Engineering an Antibody Fv Against SoxXA-Binding Protein

A surface that mixes charged and hydrophobic groups asks two things of a binder: it must cover the nonpolar side chains, and it must offer polar partners to any charges it takes out of water. The site considered here, on the SoxXA-binding protein of Gammaproteobacteria, poses this problem. Its loops carry lysines and an arginine alongside tryptophans, while its helices present phenylalanines and an isoleucine among polar residues.

The target sequence is: MKKLIPIIGLSLMLTGLAQASDDALKAAYESELQETQAAVEKAASVGGEWRDIRWKKSKKKFLPNAIKAAKAGDYVKALNLLDIAKFQAIAGYKQAMAQKNAGPRF

The starting binder, an antibody Fv, is: VH: EVQLVQSGAEVKKPGSSVKVSCKASGYTLGDDYIHWVRQAPGQGLEWIGEILTHHEYTNYNQKFKDRATLTVDKSTSTAYMELSSLRSEDTAVYYCARHKPPGKPNRGLDIWGQGTLVTVSS VL: DIQMTQSPSSVSASVGDRVTITCKASQGIDNDLAWYQQKPGKSPKLLIYAGGNLQSGVPSRFSDSGSGTDFTLTISSLQPEDFATYFCQQDYDDPWTFGGGTKVEIK

A model of the two together, with the target as the first chain:
């Protein structure tokens, strides 16, 4: 039965991060990139996009630098940067929506 | 109700380290940056660095990079600044401050801790 | 580092006066400037961010103008609670830097 293999899959993922093939890391990167880009566009649509996600003046530029790291073959770095970018997009969206409903900020 | 509450004043000898705490009250750290800024007696303000509280991503003023360490304990909603190899010129009030989410435009440091006086003397 | 130069270093003023404080950046910083008020023994308080955005709870007698390198904080009619030191701060580039401060005193 395949339903309980996620626990074994999580254990393999933890040990596999030190030994995972480039193909497995690339697949994880491509999936996370799609989710991150969607989250960023959602945040942007409500004025919640944080400047450090992709603004050209930011030295952080978490999303572009994740893409750059992946192009250089460093999928571990790329995944770490995507996690930050995605988190900031989700947090920025929630914050913008709360501001719409909370009235004037003072 | 939203506050940053810092640890008390400290007196230190040259060459030692100090660790200042900054506890969030009325909200939980995790979706903001905490900045650290110091002010020597009768002087202006000097930026030490920032920490993205969820991931502990740090960015330091190069002047402090080798001596300052910023950390967060999310379980206690507390940020920390440690400064090592103290000198007399490190005598200052040390502030933590919240950076409102850095949307466009950048929104500045909207909540400041009360400050922690660190005195470094022989 | 971007140097922020404030002038004057101090000003003596009376209640009701218009007070103007200038801040000059050593290079262009767009509108990435904030103003803070600090009273003796207290932490700084944010007044204005990103050029022209008044922080919630700050009286409308505070305003700023400028962009690029030259910025001005104006207090249109000084009140007793406005005697304090004022700092500008750029958040355009690392490290973030502050002006040297302007002390507004009773006279």
């Amino acid at each position: 039965m395949k339903k309980l293999i996620p626990i074994i899959g999580l254990s393999l993922m933890l040990t596999g991060l030190a030994q995972a093939s480039d193909d497995a890391l690339k697949a994880a990167y491509e999936s996370e990139l799609q989710e991150t880009q969607a989250a960023v566009e959602k945040a942007a649509s409500v004025g919640g996009e944080w400047r450090d996600i992709r603004w050209k003046k930011s030295k952080k530029k978490f999303l572009p630098n994740a893409i750059k790291a992946a192009k250089a073959g460093d999928y571990v770095k790329a995944l770490n940067l995507l996690d930050i970018a995605k988190f900031q997009a989700i947090a920025g969206y929630k914050q913008a929506m709360a501001q719409k409903n909370a009235g004037p900020r003072f | 109700e939203v506050q940053l509450v810092q640890s008390g004043a400290e007196v230190k000898k040259p060459g030692s380290s100090v660790k200042v705490s900054c506890k969030a009250s009325g909200y939980t750290l995790g979706d903001d940056y905490i900045h650290w800024v110091r002010q020597a007696p009768g002087q202006g303000l000097e930026w030490i660095g920032e920490i993205l509280t969820h991931h502990e991503y740090t960015n330091y003023n190069q002047k402090f990079k080798d001596r300052a360490t910023l950390t967060v304990d999310k379980s206690t909603s507390t940020a920390y600044m440690e400064l090592s190899s103290l000198r007399s010129e490190d005598t200052a009030v040390y502030y933590c401050a919240r950076h409102k989410p850095p949307g466009k435009p950048n929104r500045g440091l909207d909540i400041w801790g009360q400050g922690t006086l660190v005195t470094v003397s022989s | 580092d971007i140097q922020m130069t404030q002038s004057p270093s101090s000003v003596s003023a009376s209640v009701g006066d218009r007070v103007t404080i200038t801040c000059k950046a050593s290079q262009g910083i767009d509108n990435d400037l904030a103003w803070y008020q600090q009273k003796p023994g207290k932490s700084p308080k944010l007044l204005i961010y990103a050029g022209g955005n008044l922080q919630s709870g700050v009286p409308s007698r505070f305003s700023d103008s400028g962009s690029g390198t030259d910025f001005t904080l104006t207090i249109s009619s000084l009140q007793p609670e406005d005697f304090a030191t004022y700092f500008c701060q750029q958040d355009y580039d690392d490290p973030w830097t502050f002006g040297g401060g302007t002390k507004v005193e009773i006279k």

Numbering runs sequentially along each chain and follows no antibody convention. All structures and binding outcomes here are computed predictions, not experimental measurements.

At the start, heavy-chain CDR-H2 lies against the target's helical residues F62, I84 and F87, and CDR-H3 meets target W50, R51 and W55. Acidic residues from both chains pair with target R51, K57, K59 and K60. Each mutant is built on the best design so far, called the template, and is compared with it.

1. In our computational screen, heavy-chain Y57L is predicted to leave binding about unchanged. The CDR-H2 tyrosine rests against target K60 and F62, whereas leucine keeps only F62. Heavy-chain H55 and P101 also lose their packing against target D83 and W50, respectively. A smaller hydrophobic side chain appears adequate here but offers no advantage, so the template keeps tyrosine.

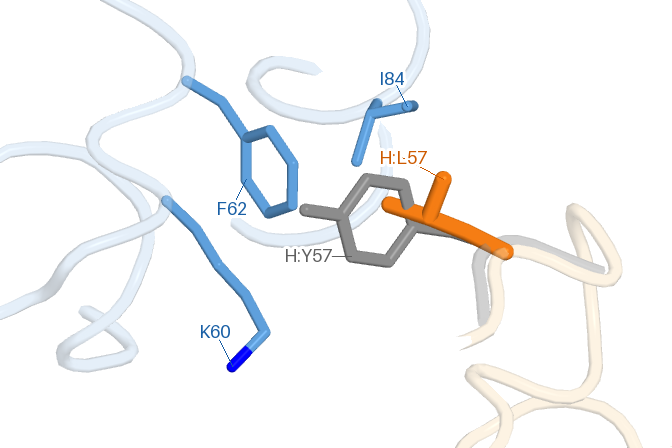
Heavy-chain Y57L is shown with the old side chain in gray, the new one in orange, and target K60, F62 and I84 in blue. In every panel, a dashed line is a polar contact in that particular model; a bond that most other predictions lack is treated as absent in the text.

2. Introduced into the binder, heavy-chain K104P gives a predicted affinity that is essentially conserved. The CDR-H3 lysine lies along target W55, while proline gives up that contact and only grazes target G47, G48 and E49. This suggests that the lysine's contact with the tryptophan is dispensable in this setting. The change is not carried forward.

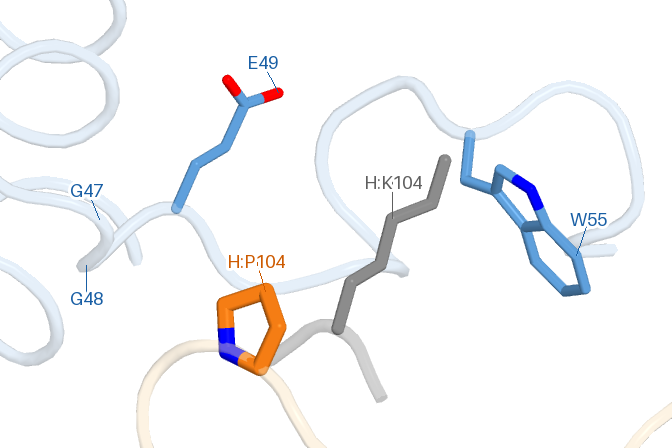
Heavy-chain K104P is shown with target G47, G48, E49 and W55.

3. Relative to the template, heavy-chain P105K is predicted to favor complex formation. Proline has no steady contact with the target, and lysine merely brushes target R51. Nearby in CDR-H3, however, heavy-chain G103 gains a backbone-to-backbone hydrogen bond with that arginine. Because proline's ring restricts the main chain, its removal plausibly lets the loop settle into a bonding position. This mutant becomes the template.

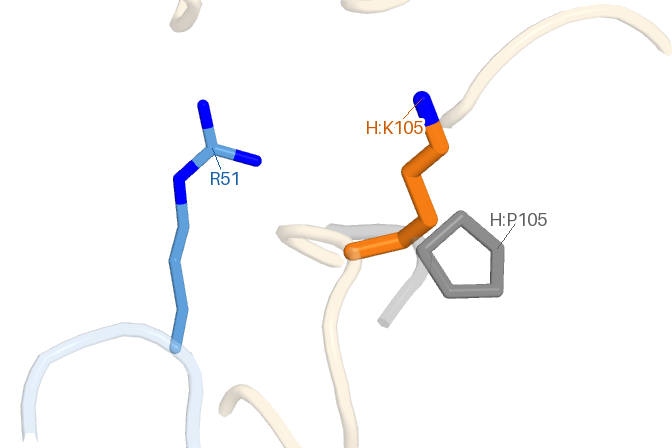
Heavy-chain P105K is shown with target R51.

4. For the light-chain D94E mutant, the modelled interface binds much as before. The CDR-L3 aspartate scarcely reaches target K59. Glutamate, one methylene longer, forms a salt bridge with target K60 and a backbone hydrogen bond to target K59. The cost of dehydrating the charges and ordering a flexible side chain may offset these gains. Aspartate stays.

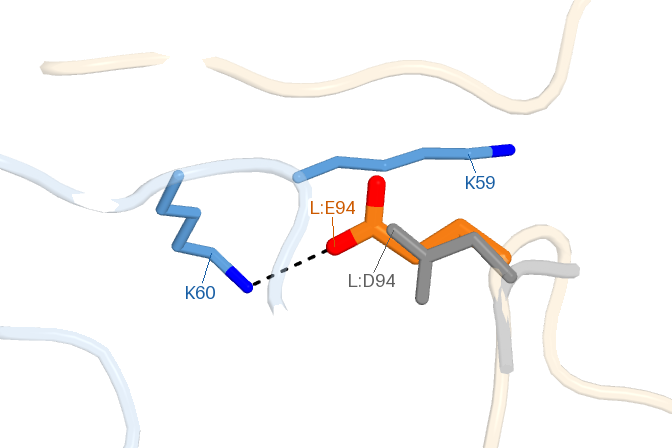
Light-chain D94E is shown with target K59 and K60.

5. With light-chain Y92T in place, the binder is expected to hold the target about as tightly as before. Threonine loses the tyrosine's contact with target K57 but preserves the backbone hydrogen bond to target R51. In this template, the aromatic ring at this CDR-L3 position seems to add little. The change is set aside.

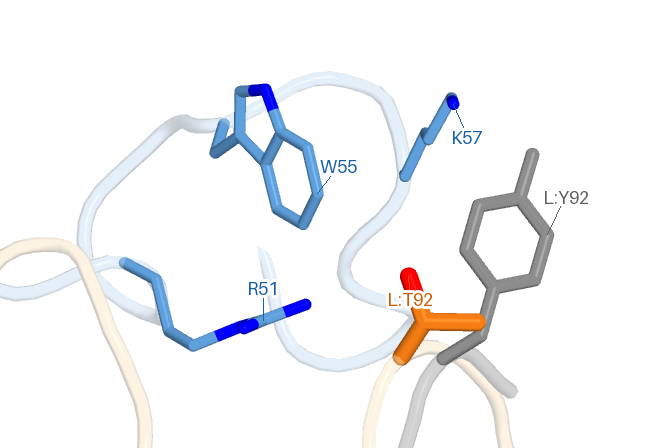
Light-chain Y92T is shown with target R51, W55 and K57.

6. In our screen, heavy-chain G30Y, L52I and Y57L together are predicted to make little difference to binding. In CDR-H1, the new tyrosine leans on target F87, which glycine hardly reached. Isoleucine trades faint contacts with target I84 and Q88 for packing against F62, while heavy-chain L57 keeps target F62 but releases K60 and I84. Heavy-chain D31 gains contact with target W50, and heavy-chain Y33 loses target K60. Gains and losses may cancel, and the template stands.

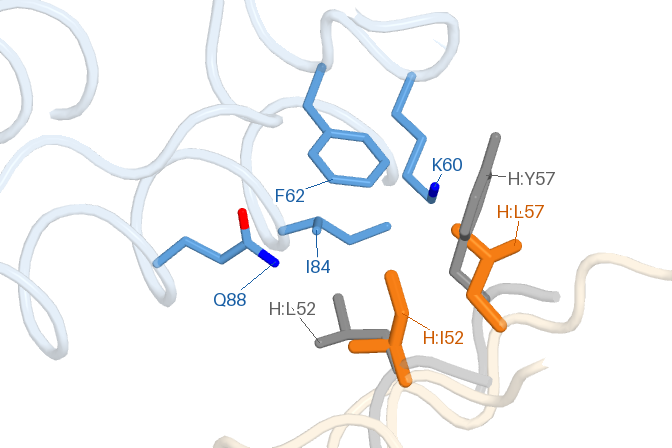
Heavy-chain Y57L and L52I are shown with target K60, F62, I84 and Q88.

7. Introduced together, heavy-chain Y33F and G103Y and light-chain D94Y compromise the predicted affinity. Lacking a hydroxyl, heavy-chain F33 loses the hydrogen bonds to target D52 and Q88, though it still meets K60. Heavy-chain Y103 keeps its backbone bond and spreads over target G48, W50 and Q95, while light-chain Y94 engages target K59 and K60. Heavy-chain P102 gains a backbone bond to target R51, but heavy-chain N106 and light-chain Y92 lose their packing against target R51 and K57, respectively. The added bulk may displace neighbors, although no single change can be blamed. None is kept.

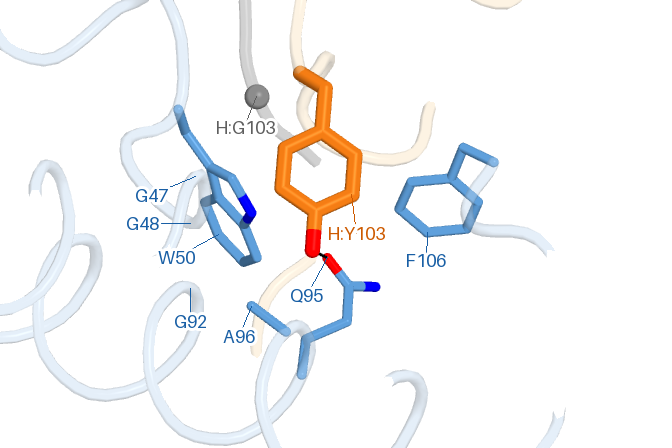
Heavy-chain G103Y is shown with target residues including G48, W50 and Q95.

8. Compared with the template, heavy-chain Y33S and Y57F with light-chain D32E are computed to favor complex formation. Serine gives up the tyrosine's contacts with target D52, Q88 and K60. Phenylalanine still covers target K60, F62 and I84, and the CDR-L1 glutamate maintains the salt bridge to target R51. New packing arises elsewhere: heavy-chain L52 meets target F62, heavy-chain N59 meets target K60, and light-chain Y92 meets target W55. Removing bulk may let the surfaces fit more closely, but the credit belongs to the set. All three changes enter the template.

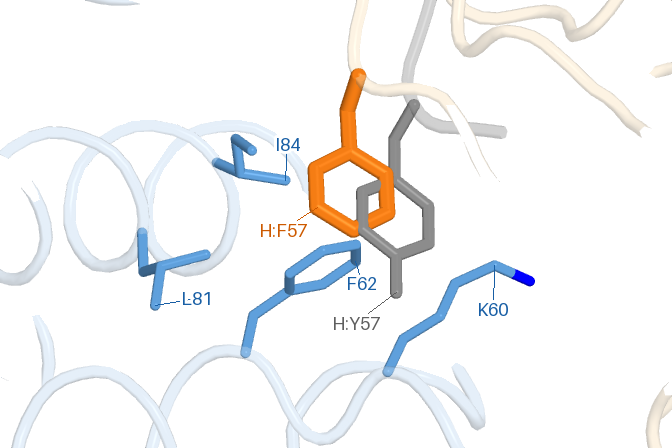
Heavy-chain Y57F is shown with target K60, F62, L81 and I84.

9. For the heavy-chain K105P mutant, the interface is predicted to bind far worse. Either residue only skims target R51, but restoring proline removes the backbone bond between heavy-chain G103 and that arginine. Heavy-chain N59 and light-chain Y92 also lose their recent packing. Heavy-chain K104 gains target W55 and light-chain D30 pairs with target K57, without making up the loss. The reversal supports the backbone explanation for mutant 3, and lysine stays.

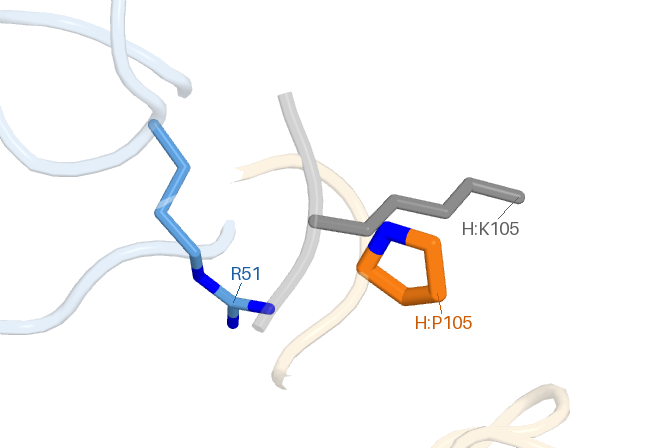
Heavy-chain K105P is shown with target R51.

10. Once light-chain D94R is introduced, the binder is predicted to hold the target much more loosely. Aspartate sits against target K59 in the template, but the mutant complex cannot be modelled reliably, so its contacts are unknown. Repulsion between arginine and target K59 and K60 is a reasonable inference, consistent with the earlier tolerance of glutamate. The change is rejected.

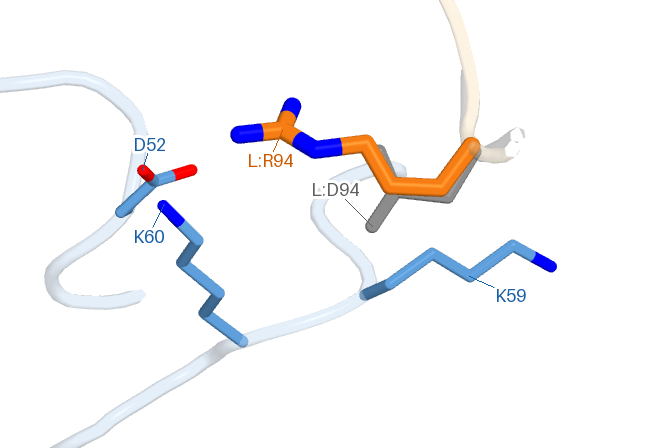
Light-chain D94R is shown with target D52, K59 and K60.

11. In our computational screen, heavy-chain N106G is predicted to weaken binding. The CDR-H3 asparagine presses against target R51, which glycine can hardly reach. Light-chain D91 gains a salt bridge and a backbone hydrogen bond to the arginine, while light-chain Y92 loses its own bond to it. The asparagine may help seat target R51 in a way the new pairing cannot replace, and it is retained.

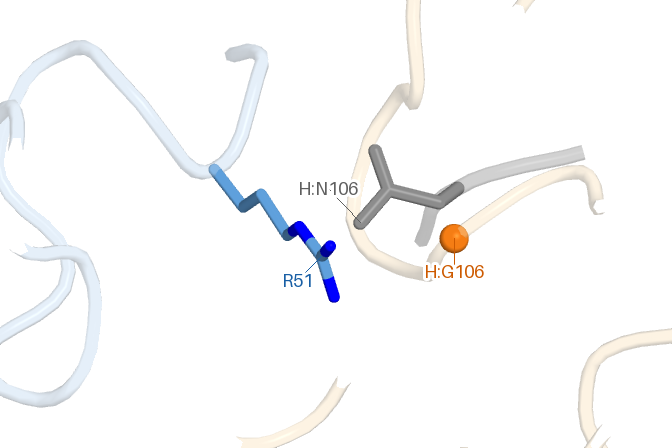
Heavy-chain N106G is shown with target R51.

12. Placed in the binder, heavy-chain G103D lowers the computed affinity. The backbone bond to target R51 survives, and the only loss is the contact of light-chain D94 with target K59, so the contacts explain little. One possibility is that a carboxylate is unwelcome near target E49; another is that the loop needs glycine's conformational freedom. The template keeps glycine.

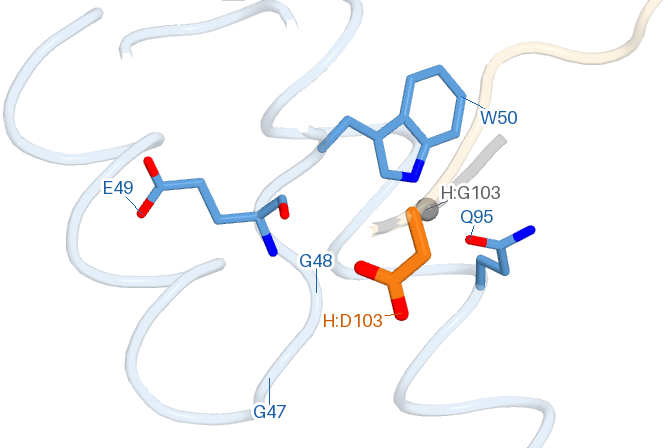
Heavy-chain G103D is shown with target G47, G48, E49, W50 and Q95.

13. Relative to the template, heavy-chain P101N, G103M and N106E are predicted to strongly disfavor complex formation. Asparagine largely loses proline's contact with target W50. Methionine reaches target W50, Q95 and A96 but forfeits the backbone bond to R51, while glutamate stays against that arginine and adds a salt bridge. Heavy-chain P102 and light-chain D30 gain polar contacts, whereas heavy-chain D31 and N59 lose packing and light-chain Y92 loses its backbone bond. The combination probably disturbs the fit of CDR-H3, and it is discarded.

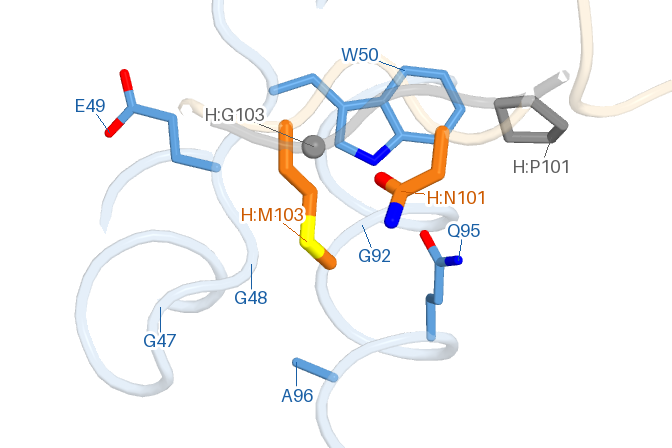
Heavy-chain G103M and P101N are shown with target residues including W50, Q95 and A96.

14. For the heavy-chain H55T mutant, the modelled interface binds far worse. The CDR-H2 histidine hydrogen-bonds to target D83 and nestles against D83, I84 and F87. Threonine keeps the hydrophobic contacts but loses the aspartate entirely, and light-chain D94 slips from target K59. Although threonine can also donate a hydrogen bond, it is probably too short to do so here. Histidine stays.

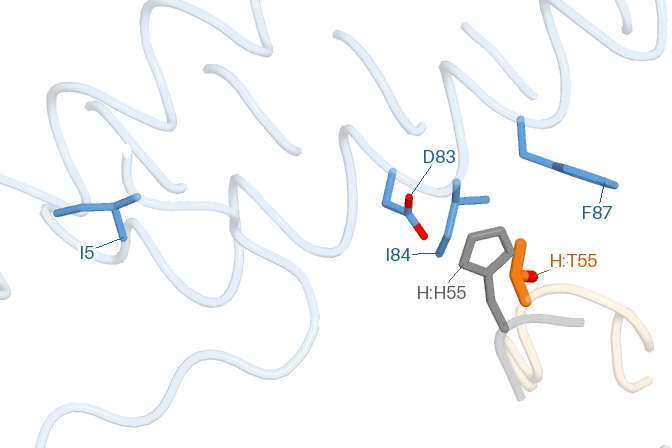
Heavy-chain H55T is shown with target I5, D83, I84 and F87.

15. With heavy-chain L52V and N106G and light-chain Y92T installed, the binder is expected to hold the target much more loosely. Valine falls short of target F62, glycine nearly lets go of target R51, and threonine keeps target W55 but loses the backbone bond to R51. Heavy-chain F57 and P102 lose target K60 and W50, respectively, and new salt bridges from light-chain D30 and D91 do not compensate. The glycine change was already unfavorable alone; how the other two deepen the loss is unresolved. The template is unchanged.

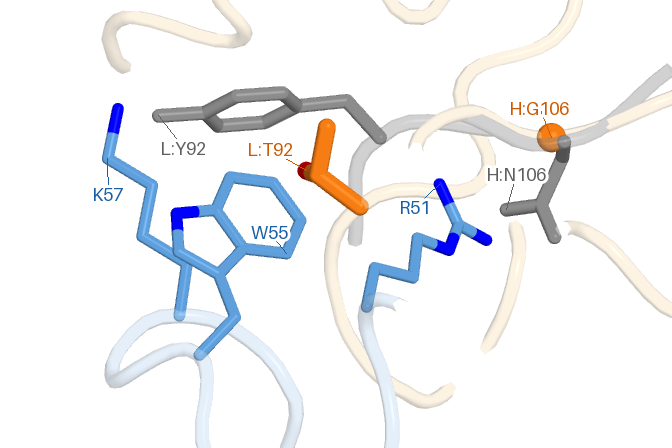
Light-chain Y92T and heavy-chain N106G are shown with target R51, W55 and K57.

16. In our screen, heavy-chain P102N is predicted to strengthen binding. Proline contacts target W50 and makes a backbone hydrogen bond to Q95. Asparagine instead lies against target Q95, and heavy-chain P101 takes over the hydrogen bond. Heavy-chain K104 gains contact with target E49, while light-chain D94 loses target K59. Releasing a proline constraint may again allow CDR-H3 a better fit. This mutant becomes the template.

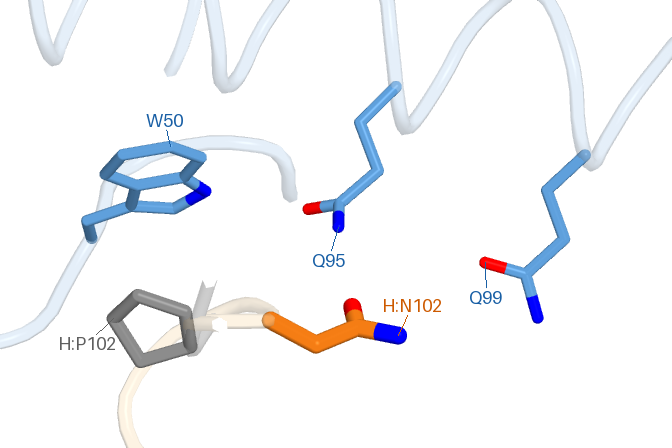
Heavy-chain P102N is shown with target W50, Q95 and Q99.

17. Introduced into the binder, heavy-chain L52I roughly conserves the predicted affinity. Both isomers rest on target F62, and isoleucine also reaches target K60. Side chains of this size and hydrophobicity appear interchangeable at this CDR-H2 position, and leucine is kept.

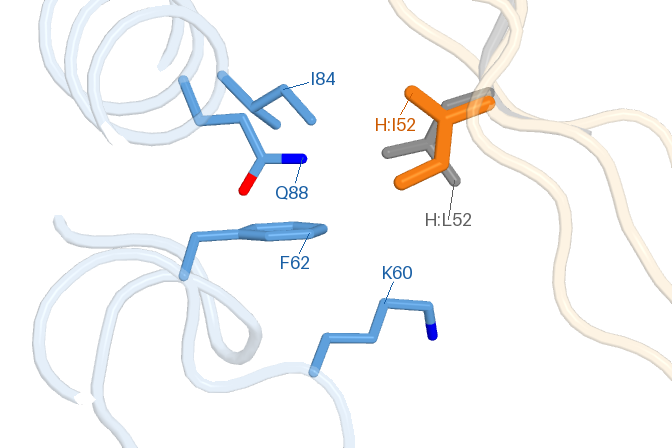
Heavy-chain L52I is shown with target K60, F62, I84 and Q88.

The best design overall is mutant 16, which carries heavy-chain Y33S, Y57F, P102N and P105K and light-chain D32E. It is predicted to bind far better than the starting Fv, and its interface is modelled with confidence.

Its sequence is: VH: EVQLVQSGAEVKKPGSSVKVSCKASGYTLGDDSIHWVRQAPGQGLEWIGEILTHHEFTNYNQKFKDRATLTVDKSTSTAYMELSSLRSEDTAVYYCARHKPNGKKNRGLDIWGQGTLVTVSS VL: DIQMTQSPSSVSASVGDRVTITCKASQGIDNELAWYQQKPGKSPKLLIYAGGNLQSGVPSRFSDSGSGTDFTLTISSLQPEDFATYFCQQDYDDPWTFGGGTKVEIK

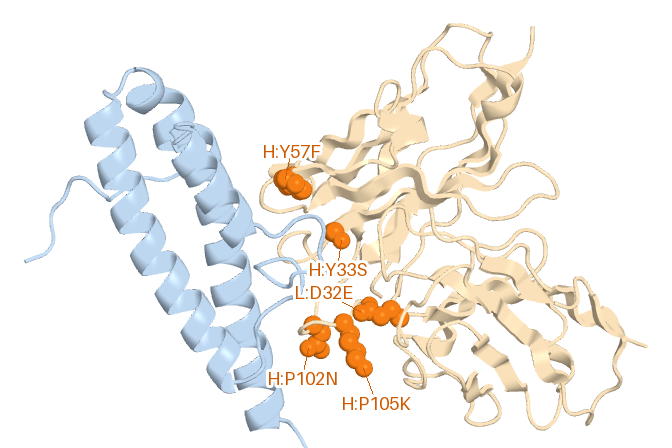
The final complex is shown with the target in pale blue, the binder in pale orange, and the side chains that differ from the start as orange spheres.

On the target's helices, the predictions favor hydrophobic cover with a well-placed polar partner. Leucine or isoleucine at heavy-chain 52 and phenylalanine at heavy-chain 57 cover target F62, heavy-chain D31 and H54 meet target F87, and heavy-chain H55 bonds to target D83. Serine at heavy-chain 33, phenylalanine at heavy-chain 57 and glutamate at light-chain 32 are supported only as a group.

On the target's loops, they favor a CDR-H3 whose backbone can bond to target R51. In the heavy chain, this means glycine at 103, asparagine at 106, and asparagine and lysine in place of proline at 102 and 105, with P101 left against target W50. Acidic side chains answer the positive charges: light-chain D30, E32 and D93 pair with target K57, R51 and K59, respectively, and heavy-chain E50 pairs with target K60.

The predictions argue against proline at heavy-chain 105, threonine at heavy-chain 55, aspartate at heavy-chain 103, glycine at heavy-chain 106 and arginine at light-chain 94. An extra salt bridge alone is no assurance of improvement, and the favored designs are those that preserve both the backbone fit around target R51 and the histidine's bond to target D83.